# Substitutions at a nanobody interface with a Pseudomonas protein

The target is a beta-ketoacyl synthase-like N-terminal domain-containing protein from Pseudomonas, possibly one domain of it: MLNNSTSPGFGHFQSDNTNKAPTLNFKIQDNRCDPLVSVALKALEGALSNTGESERSLQTAIFSVTDTGCQHHAKRVIDALATMRPRQAFFARGSAIMLSTYSSMAIGSHGPCLSMSGRGTAIALVLNLAKHFLTKGDCHRIILLCADQIDGALKASAVYFSSANTGEIDNLIEYSLDTDNVGLYAESIIQSFFSRENLV

The starting binder is a nanobody (VHH): QVQLQESGGGLVQPGGSLRLSCAASGFTDSIKAMRWYRQAPGEEREFVAFILIRSGRTNYADSVKGRFTISRDNGKNTLYLQMNSLKPEDTAVYFCVAPIEGEASSWGQGTQVTVSS

Here is the predicted structure of the unmutated complex.
Amino acid sequence: MLNNSTSPGFGHFQSDNTNKAPTLNFKIQDNRCDPLVSVALKALEGALSNTGESERSLQTAIFSVTDTGCQHHAKRVIDALATMRPRQAFFARGSAIMLSTYSSMAIGSHGPCLSMSGRGTAIALVLNLAKHFLTKGDCHRIILLCADQIDGALKASAVYFSSANTGEIDNLIEYSLDTDNVGLYAESIIQSFFSRENLV
Amino acid sequence: QVQLQESGGGLVQPGGSLRLSCAASGFTDSIKAMRWYRQAPGEEREFVAFILIRSGRTNYADSVKGRFTISRDNGKNTLYLQMNSLKPEDTAVYFCVAPIEGEASSWGQGTQVTVSS
Repeated sequence: MLNNSTSPGFGHFQSDNTNKAPTLNFKIQDNRCDPLVSVALKALEGALSNTGESERSLQTAIFSVTDTGCQHHAKRVIDALATMRPRQAFFARGSAIMLSTYSSMAIGSHGPCLSMSGRGTAIALVLNLAKHFLTKGDCHRIILLCADQIDGALKASAVYFSSANTGEIDNLIEYSLDTDNVGLYAESIIQSFFSRENLV
Repeated sequence: QVQLQESGGGLVQPGGSLRLSCAASGFTDSIKAMRWYRQAPGEEREFVAFILIRSGRTNYADSVKGRFTISRDNGKNTLYLQMNSLKPEDTAVYFCVAPIEGEASSWGQGTQVTVSS
């Protein structure tokens, strides 16, 4: 490998209304996903538009980190239990894994999906796993999604890595574990690491 | 707001040295890390060097390890990139970048480095 230092693809999106989902270019059959998932998918569209590669990749791993979870559907589960009318679909859609699985469906990927919480530590763990998958060749591409509800807004950042980006993976691991950053929401850590000017 | 200004670029022969500077002004207390990137004509930007401000930990792209050194002054307002044993493939525009807590990263204007005989 002669060069591992190219910039990864990056996208960010936020919605100041926790009940409003953004308009997506992805064709998603189940349009009842959590609003946080929709915000994450919009960030993912941004990350893919900057890579110059097809957004469909059969061997793409999708790892997500959320510390707040899919609160809209989590509340619906609680309300359904309070009225003795539980709905399995509400429970599934409130699961944090939906960040990764909806993204996998959106790009047609067959790679592994993982969702985790733990702020900067979780980011470092999933990035180390991402390096492992890229190095062994099990996946050619990794997507990191960080999505949280922060100060009344839904926010998400998406990063698209390949084997050409392992130097930046190392930098982001170090950044995420730094004492000034490790305690921030995962989305805030990722957003602060990448420049918005790159999305013009 | 943080403003970054690179300087120190120029034309140098292979094997030569240059020292780039990145001066930070504005709300510099929010700067937690800094990076140097470079971009050659028709190529994607690539990471060159990284430093965490508080701890001083550094990291380098494989292509520059042992030749380039990132550092900062005691006042923490100026970042340096010492480039030794320069090669034609180091020819690029060099940018400094600062991730800022709670905001998107700031980028400088860039400084041109040309390595040719």

Numbering is sequential along each chain and follows no antibody scheme. The target's site combines acidic residues (Glu168, Glu174, Asp178, Asp180) with polar Asn171 and the rings of Tyr175 and Phe193. The binder's CDR1 and CDR2 loops cover this surface, CDR3 runs along target Ser192 to Arg196, and the framework meets the target's N-terminal segment.

Every structure and binding effect here comes from a model that predicts complexes and scores their interfaces, and none is measured. Each step alters the parent, meaning the best design so far.

## CDR1 and its neighbours

Problem 1. How does the binder fare with Ala33 to Phe in CDR1, plus Phe50 to Thr and Leu52 to His in CDR2?

Solution. It scores below the parent, which stays. In the parent, all three positions lie against one target helix: Ala33 at Tyr175, Phe50 at Asn171, and Leu52 at Glu174 and Tyr175. The variant cannot be placed reliably. Crowding at position 33 and lost hydrophobic packing in CDR2 are both plausible causes.

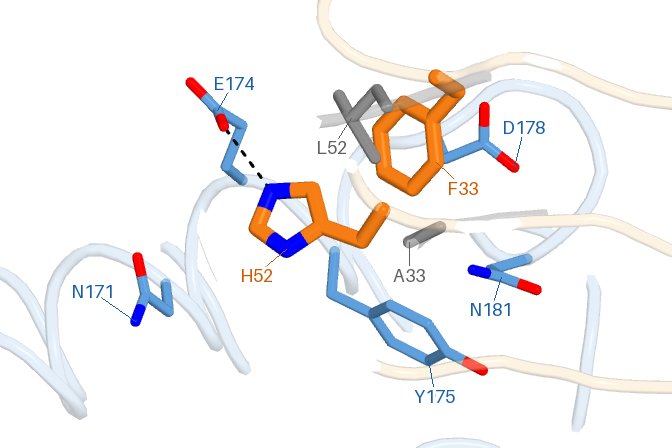
Binder Leu52 to His and Ala33 to Phe, with old side chains gray, new ones orange, and target residues, including Glu174 and Tyr175, blue. Only one of the repeated predictions is pictured each time, with dashes for its possible hydrogen bonds; the description keeps to bonds found in a majority of the models.

Problem 2. What follows from Arg35 to Asp in CDR1, with Gly102 to Glu and Ala104 to Glu in CDR3?

Solution. The predicted effect is strongly negative. Binder Arg35 forms a salt bridge with target Glu168, rests against target Phe193 and hydrogen-bonds to its backbone. Gly102 grazes target Ser192, and Ala104 touches target Arg196. The new contacts are uncertain, but adding acids against an acidic site probably causes repulsion.

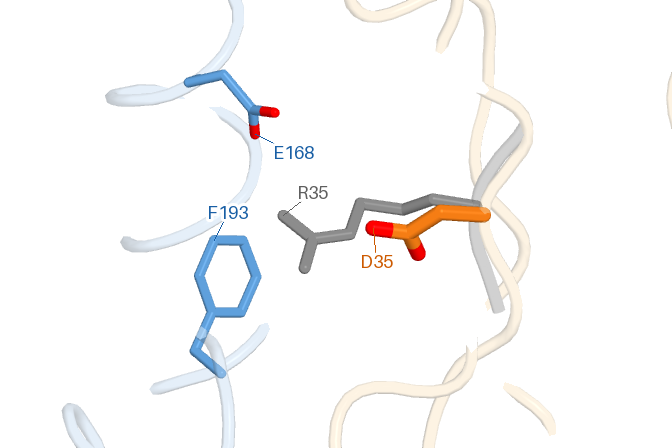
Binder Arg35 to Asp, overlaid on the parent's pose beside target Glu168 and Phe193.

Problem 3. What does Lys32 to Ala in CDR1 do alone?

Solution. The variant is a far poorer predicted binder, with no dependable placement. In the parent, Lys32 lies against target Asp180. Alanine has neither the reach nor the positive charge, so one or both probably matter beside this acid.

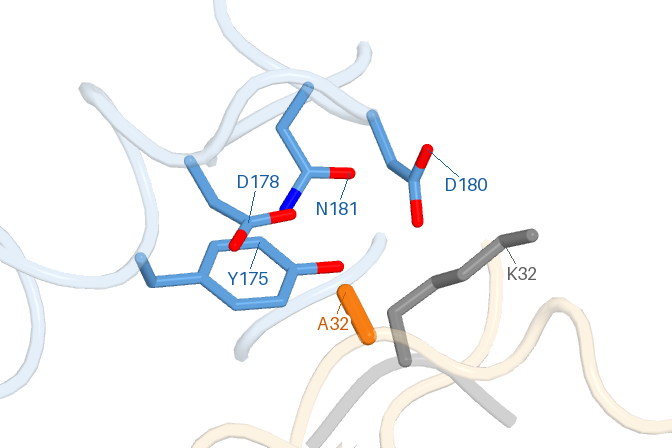
Binder Lys32 to Ala, overlaid on the parent's pose near target Asp178, Asp180 and Asn181.

## CDR2 and the base of CDR3

Problem 4. How do Arg57 to Lys in CDR2, and Pro99 to Ala and Ser105 to Asn in CDR3, affect the design?

Solution. It scores above the parent, and all three substitutions carry forward. Lys57 preserves the salt bridge to target Glu174. Ala99 still touches target Tyr175 but gives up proline's contact with target Phe193. Asn105 hydrogen-bonds to the target backbone at Phe193 and Ser195, where serine uses Ser192, Phe193 and Phe194. Hydrogen bonds from binder Asp62 to target Asn4 and binder Trp107 to target Ser195 disappear. These contacts do not readily explain the gain.

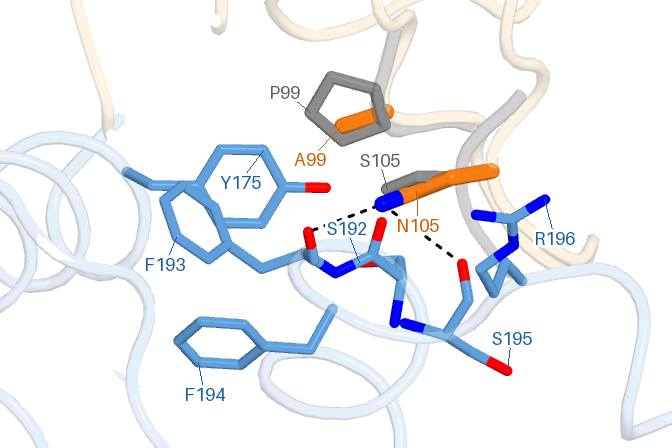
Binder Ser105 to Asn and Pro99 to Ala, with target Tyr175 and Ser192 through Arg196.

Problem 5. What happens with Phe50 to Leu and Arg54 to Gln, both in CDR2?

Solution. The pair is far inferior by the score. The parent's Phe50 ring sits against target Asn171 and Phe193, while Arg54 forms a salt bridge with target Asp180. No trustworthy complex emerges for the variant. Leucine lacks the flat ring and glutamine the charge, and either loss could be responsible.

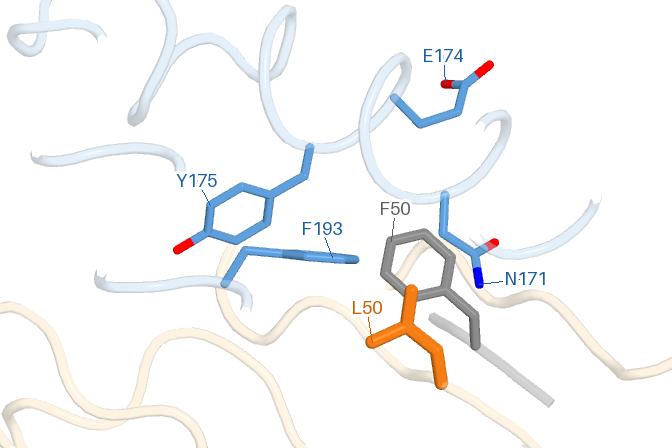
Binder Phe50 to Leu among target Asn171, Tyr175 and Phe193.

Problem 6. Where do Asn59 to Ser in CDR2 and Asn105 to Tyr in CDR3 leave the design?

Solution. It scores far below the parent, and its placement is uncertain. Serine may be too short to keep Asn59's hydrogen bond to target Asn171. Tyrosine may also be too bulky where Asn105 bonds to the target backbone.

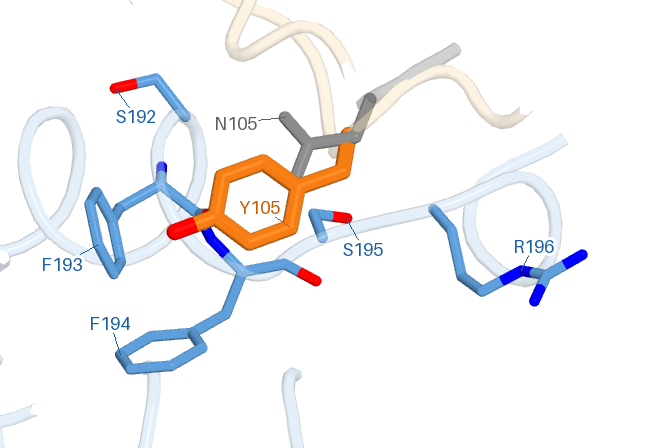
Binder Asn105 to Tyr, overlaid on the parent's pose along target Ser192 through Arg196.

Problem 7. What is the effect of Asn105 to Pro in CDR3?

Solution. The predicted effect is positive, making this the new parent. Asparagine's hydrogen bonds give way to proline packing along target Ser192, Phe193, Phe194 and Ser195. Its compact ring probably fits this loop and may stiffen CDR3. Elsewhere, binder Arg45 gains a backbone hydrogen bond to target Ser7, and binder Ala104 leaves target Arg196.

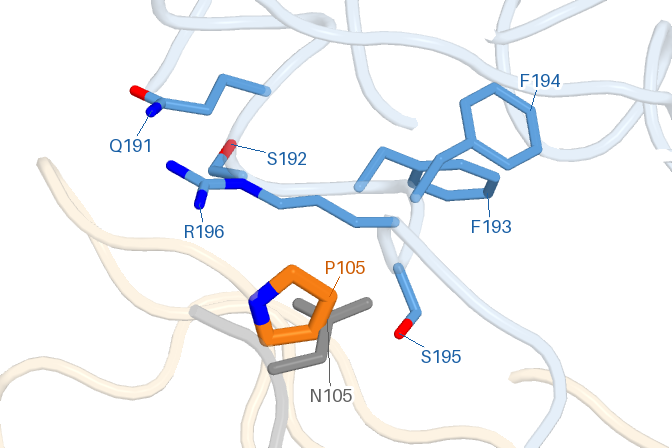
Binder Asn105 to Pro beside target Gln191 through Arg196.

## The CDR2 face and the CDR3 loop

Problem 8. How does a variant with Phe50 to Ile in CDR2 and Glu101 to Asp in CDR3 compare?

Solution. It is a much poorer predicted binder, without a reliable pose. The parent's Phe50 rests on target Asn171, whereas Glu101 has no consistent partner. Trading the ring for a branched side chain is thus the likelier cause, though the step does not isolate it.

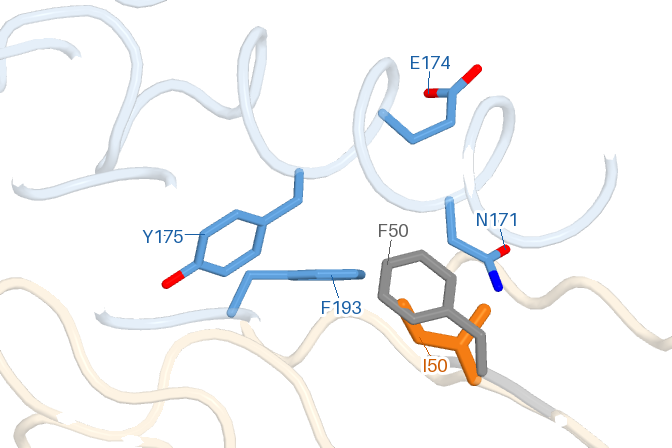
Binder Phe50 to Ile, overlaid on the parent's pose near target Asn171 and Phe193.

Problem 9. What comes of Lys57 to Arg in CDR2 with Ile100 to Asp in CDR3?

Solution. The combination scores far below the parent, and its contacts are unresolved. Both lysine and arginine at position 57 pair with target Glu174 in earlier designs, so suspicion falls on Asp100. Ile100 only brushes target Ser192, but a charge there might disturb the binder's loop.

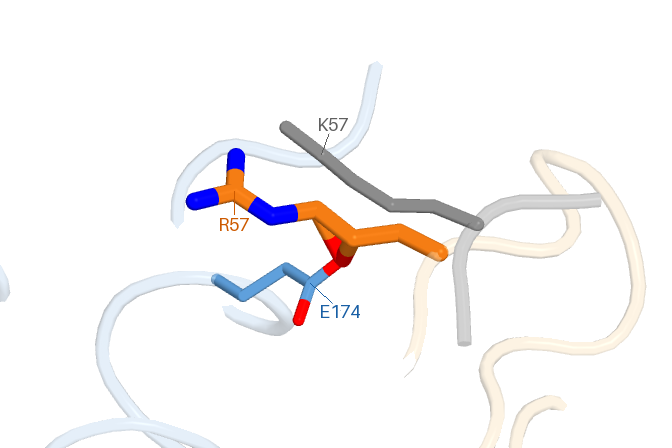
Binder Lys57 to Arg beside target Glu174.

Problem 10. How does Ile100 to Pro in CDR3 fare by itself?

Solution. By the score it is greatly inferior, and no convincing complex forms in the model. Isoleucine's faint contact with target Ser192 cannot explain this. Taken with the aspartate variant, the result suggests that Ile100 supports the shape of CDR3.

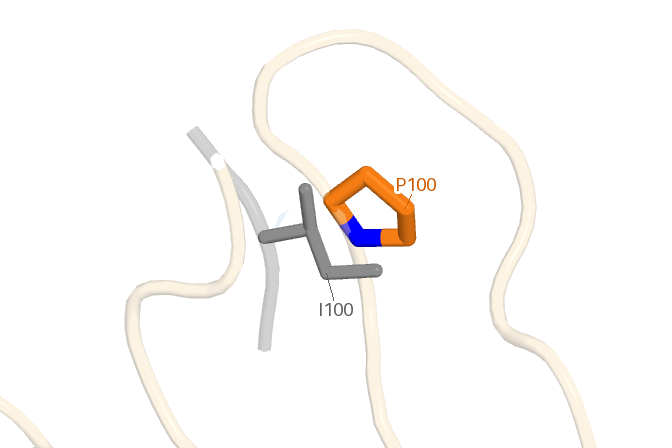
Binder Ile100 to Pro, with no target residue near enough to be drawn.

Problem 11. What do Phe50 to Asn in CDR2, and Ala99 to Asp and Pro105 to Trp in CDR3, do together?

Solution. Their predicted effect is sharply negative. In the parent these positions meet target Asn171, Tyr175 and the Ser192 to Ser195 loop, respectively. With the variant's geometry in doubt, a lost ring, a buried charge and excess bulk all remain possible explanations.

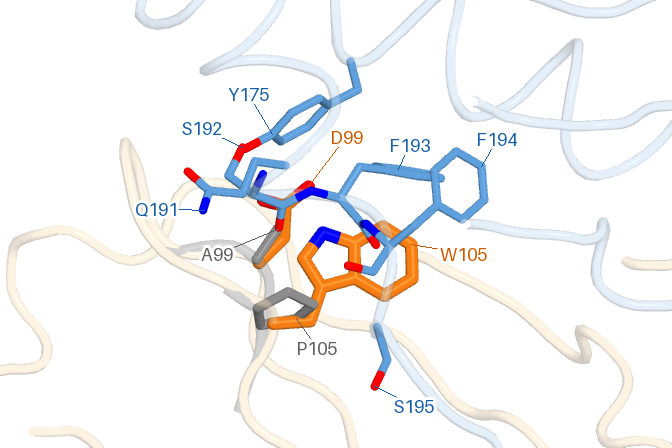
Binder Pro105 to Trp and Ala99 to Asp, overlaid on the parent's pose near target Tyr175 and Gln191 through Ser195.

Problem 12. What results from Arg54 to Gln in CDR2 and Ala99 to Leu in CDR3?

Solution. The result is a far poorer predicted binder that the model cannot position with confidence. Glutamine cannot reproduce Arg54's salt bridge to target Asp180, and leucine may crowd target Tyr175 where Ala99 fits.

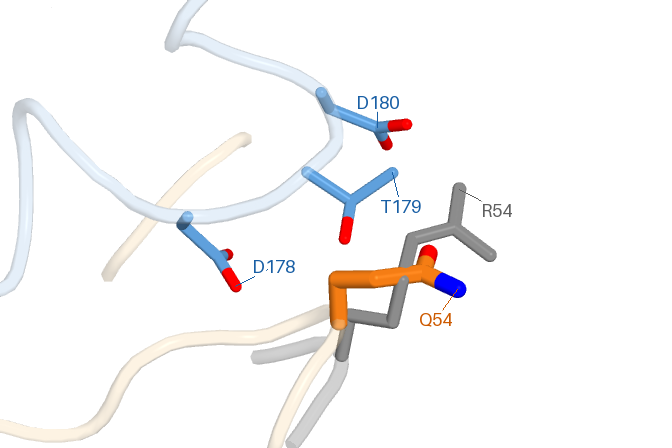
Binder Arg54 to Gln beside target Asp178, Thr179 and Asp180.

Problem 13. How does the design respond to Arg35 to Tyr, Arg54 to Gln and Pro105 to Tyr, one in each CDR?

Solution. It scores far below the parent and has no settled pose. The arginines that pair with target Glu168 and Asp180 are gone, as is the proline lying along target Ser192 to Ser195. Any of these losses could contribute.

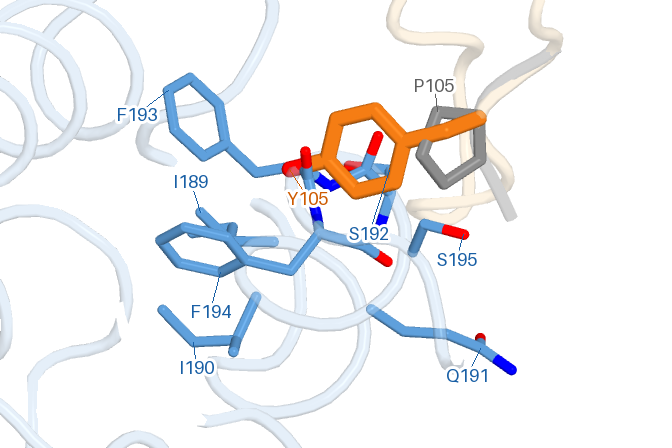
Binder Pro105 to Tyr, overlaid on the parent's pose along target Ile189 through Ser195.

## Around target Tyr175 and Ser192

Problem 14. What does Ala33 to Pro do in CDR1?

Solution. The predicted effect is large and negative. Ala33 sits against target Tyr175, while proline's contacts cannot be established. Its ring may distort the CDR1 backbone or take up too much room, as phenylalanine may in the first step.

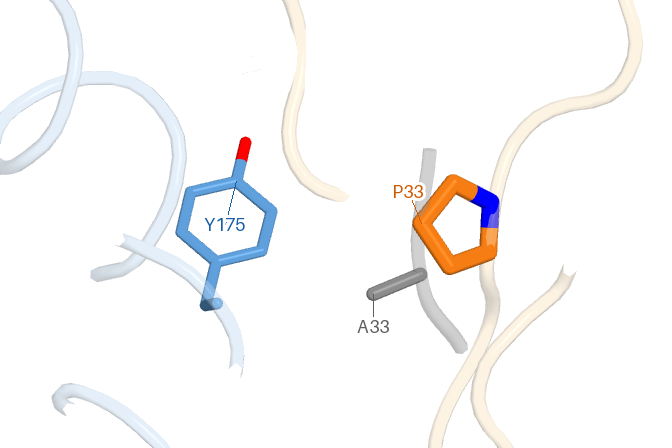
Binder Ala33 to Pro, overlaid on the parent's pose beside target Tyr175.

Problem 15. How does Ala99 to Ile in CDR3 compare with the parent?

Solution. It is far inferior by the score. Ile99 keeps the contact with target Tyr175 and adds target Phe193, while binder Phe47 gains target Gly167. The contacts alone do not explain the drop, although a branched side chain might strain the fit. Extra contact need not mean better predicted binding.

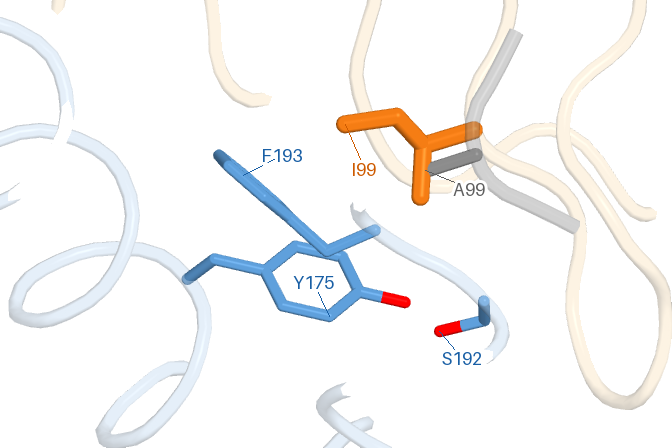
Binder Ala99 to Ile among target Tyr175, Ser192 and Phe193.

Problem 16. What follows from Glu101 to Pro and Glu103 to Ala in CDR3?

Solution. The variant is a better predicted binder, and both substitutions are kept. Glu101 has no lasting target contact, whereas Pro101 rests against target Leu184. Glu103 only skims target Gln191 and Ser192, whereas Ala103 makes a backbone hydrogen bond to that glutamine. Binder Arg54 and Trp107 gain packing against target Asp178 and Asn198, respectively, and binder Tyr37 loses its packing against target Glu168. Shedding negative charge may let CDR3 settle closer, but neither substitution can be credited alone.

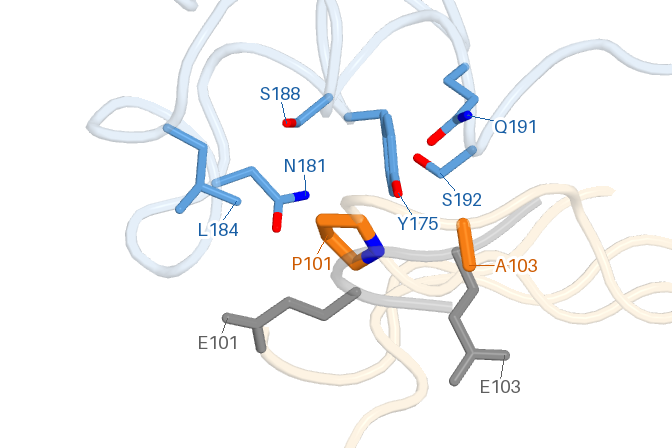
Binder Glu101 to Pro and Glu103 to Ala near target Leu184, Ser188, Gln191 and Ser192.

## The whole interface

The best design scores far above the start, carrying Arg57 to Lys, Pro99 to Ala, Glu101 to Pro, Glu103 to Ala and Ser105 to Pro (by way of Asn): QVQLQESGGGLVQPGGSLRLSCAASGFTDSIKAMRWYRQAPGEEREFVAFILIRSGKTNYADSVKGRFTISRDNGKNTLYLQMNSLKPEDTAVYFCVAAIPGAAPSWGQGTQVTVSS

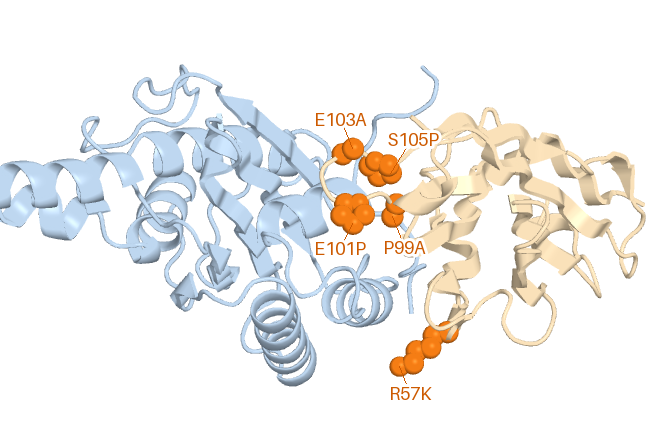
The final complex, with the target pale blue, the binder pale orange, and side chains that differ from the start as orange spheres.

The predictions favor positive side chains facing the target's acids: binder Lys32 and Arg54 at Asp180, Arg35 at Glu168, and Lys57 at Glu174. They also favor keeping aromatic Phe50 and hydrogen-bonding Asn59 against target Asn171. Of these positions, only Lys32 is tested alone, so the case for the others is less direct.

Against target Tyr175, the favored side chains are small, with alanine at binder positions 33 and 99. CDR3 does best with Ile100 retained, Pro105 along target Ser192 to Ser195, and the uncharged pair Pro101 and Ala103. For predicted binding, avoid removing the basic residues or the Phe50 ring, adding acids to the loops, placing proline at 33 or 100, enlarging Ala99 and, more tentatively, putting large aromatics at 105.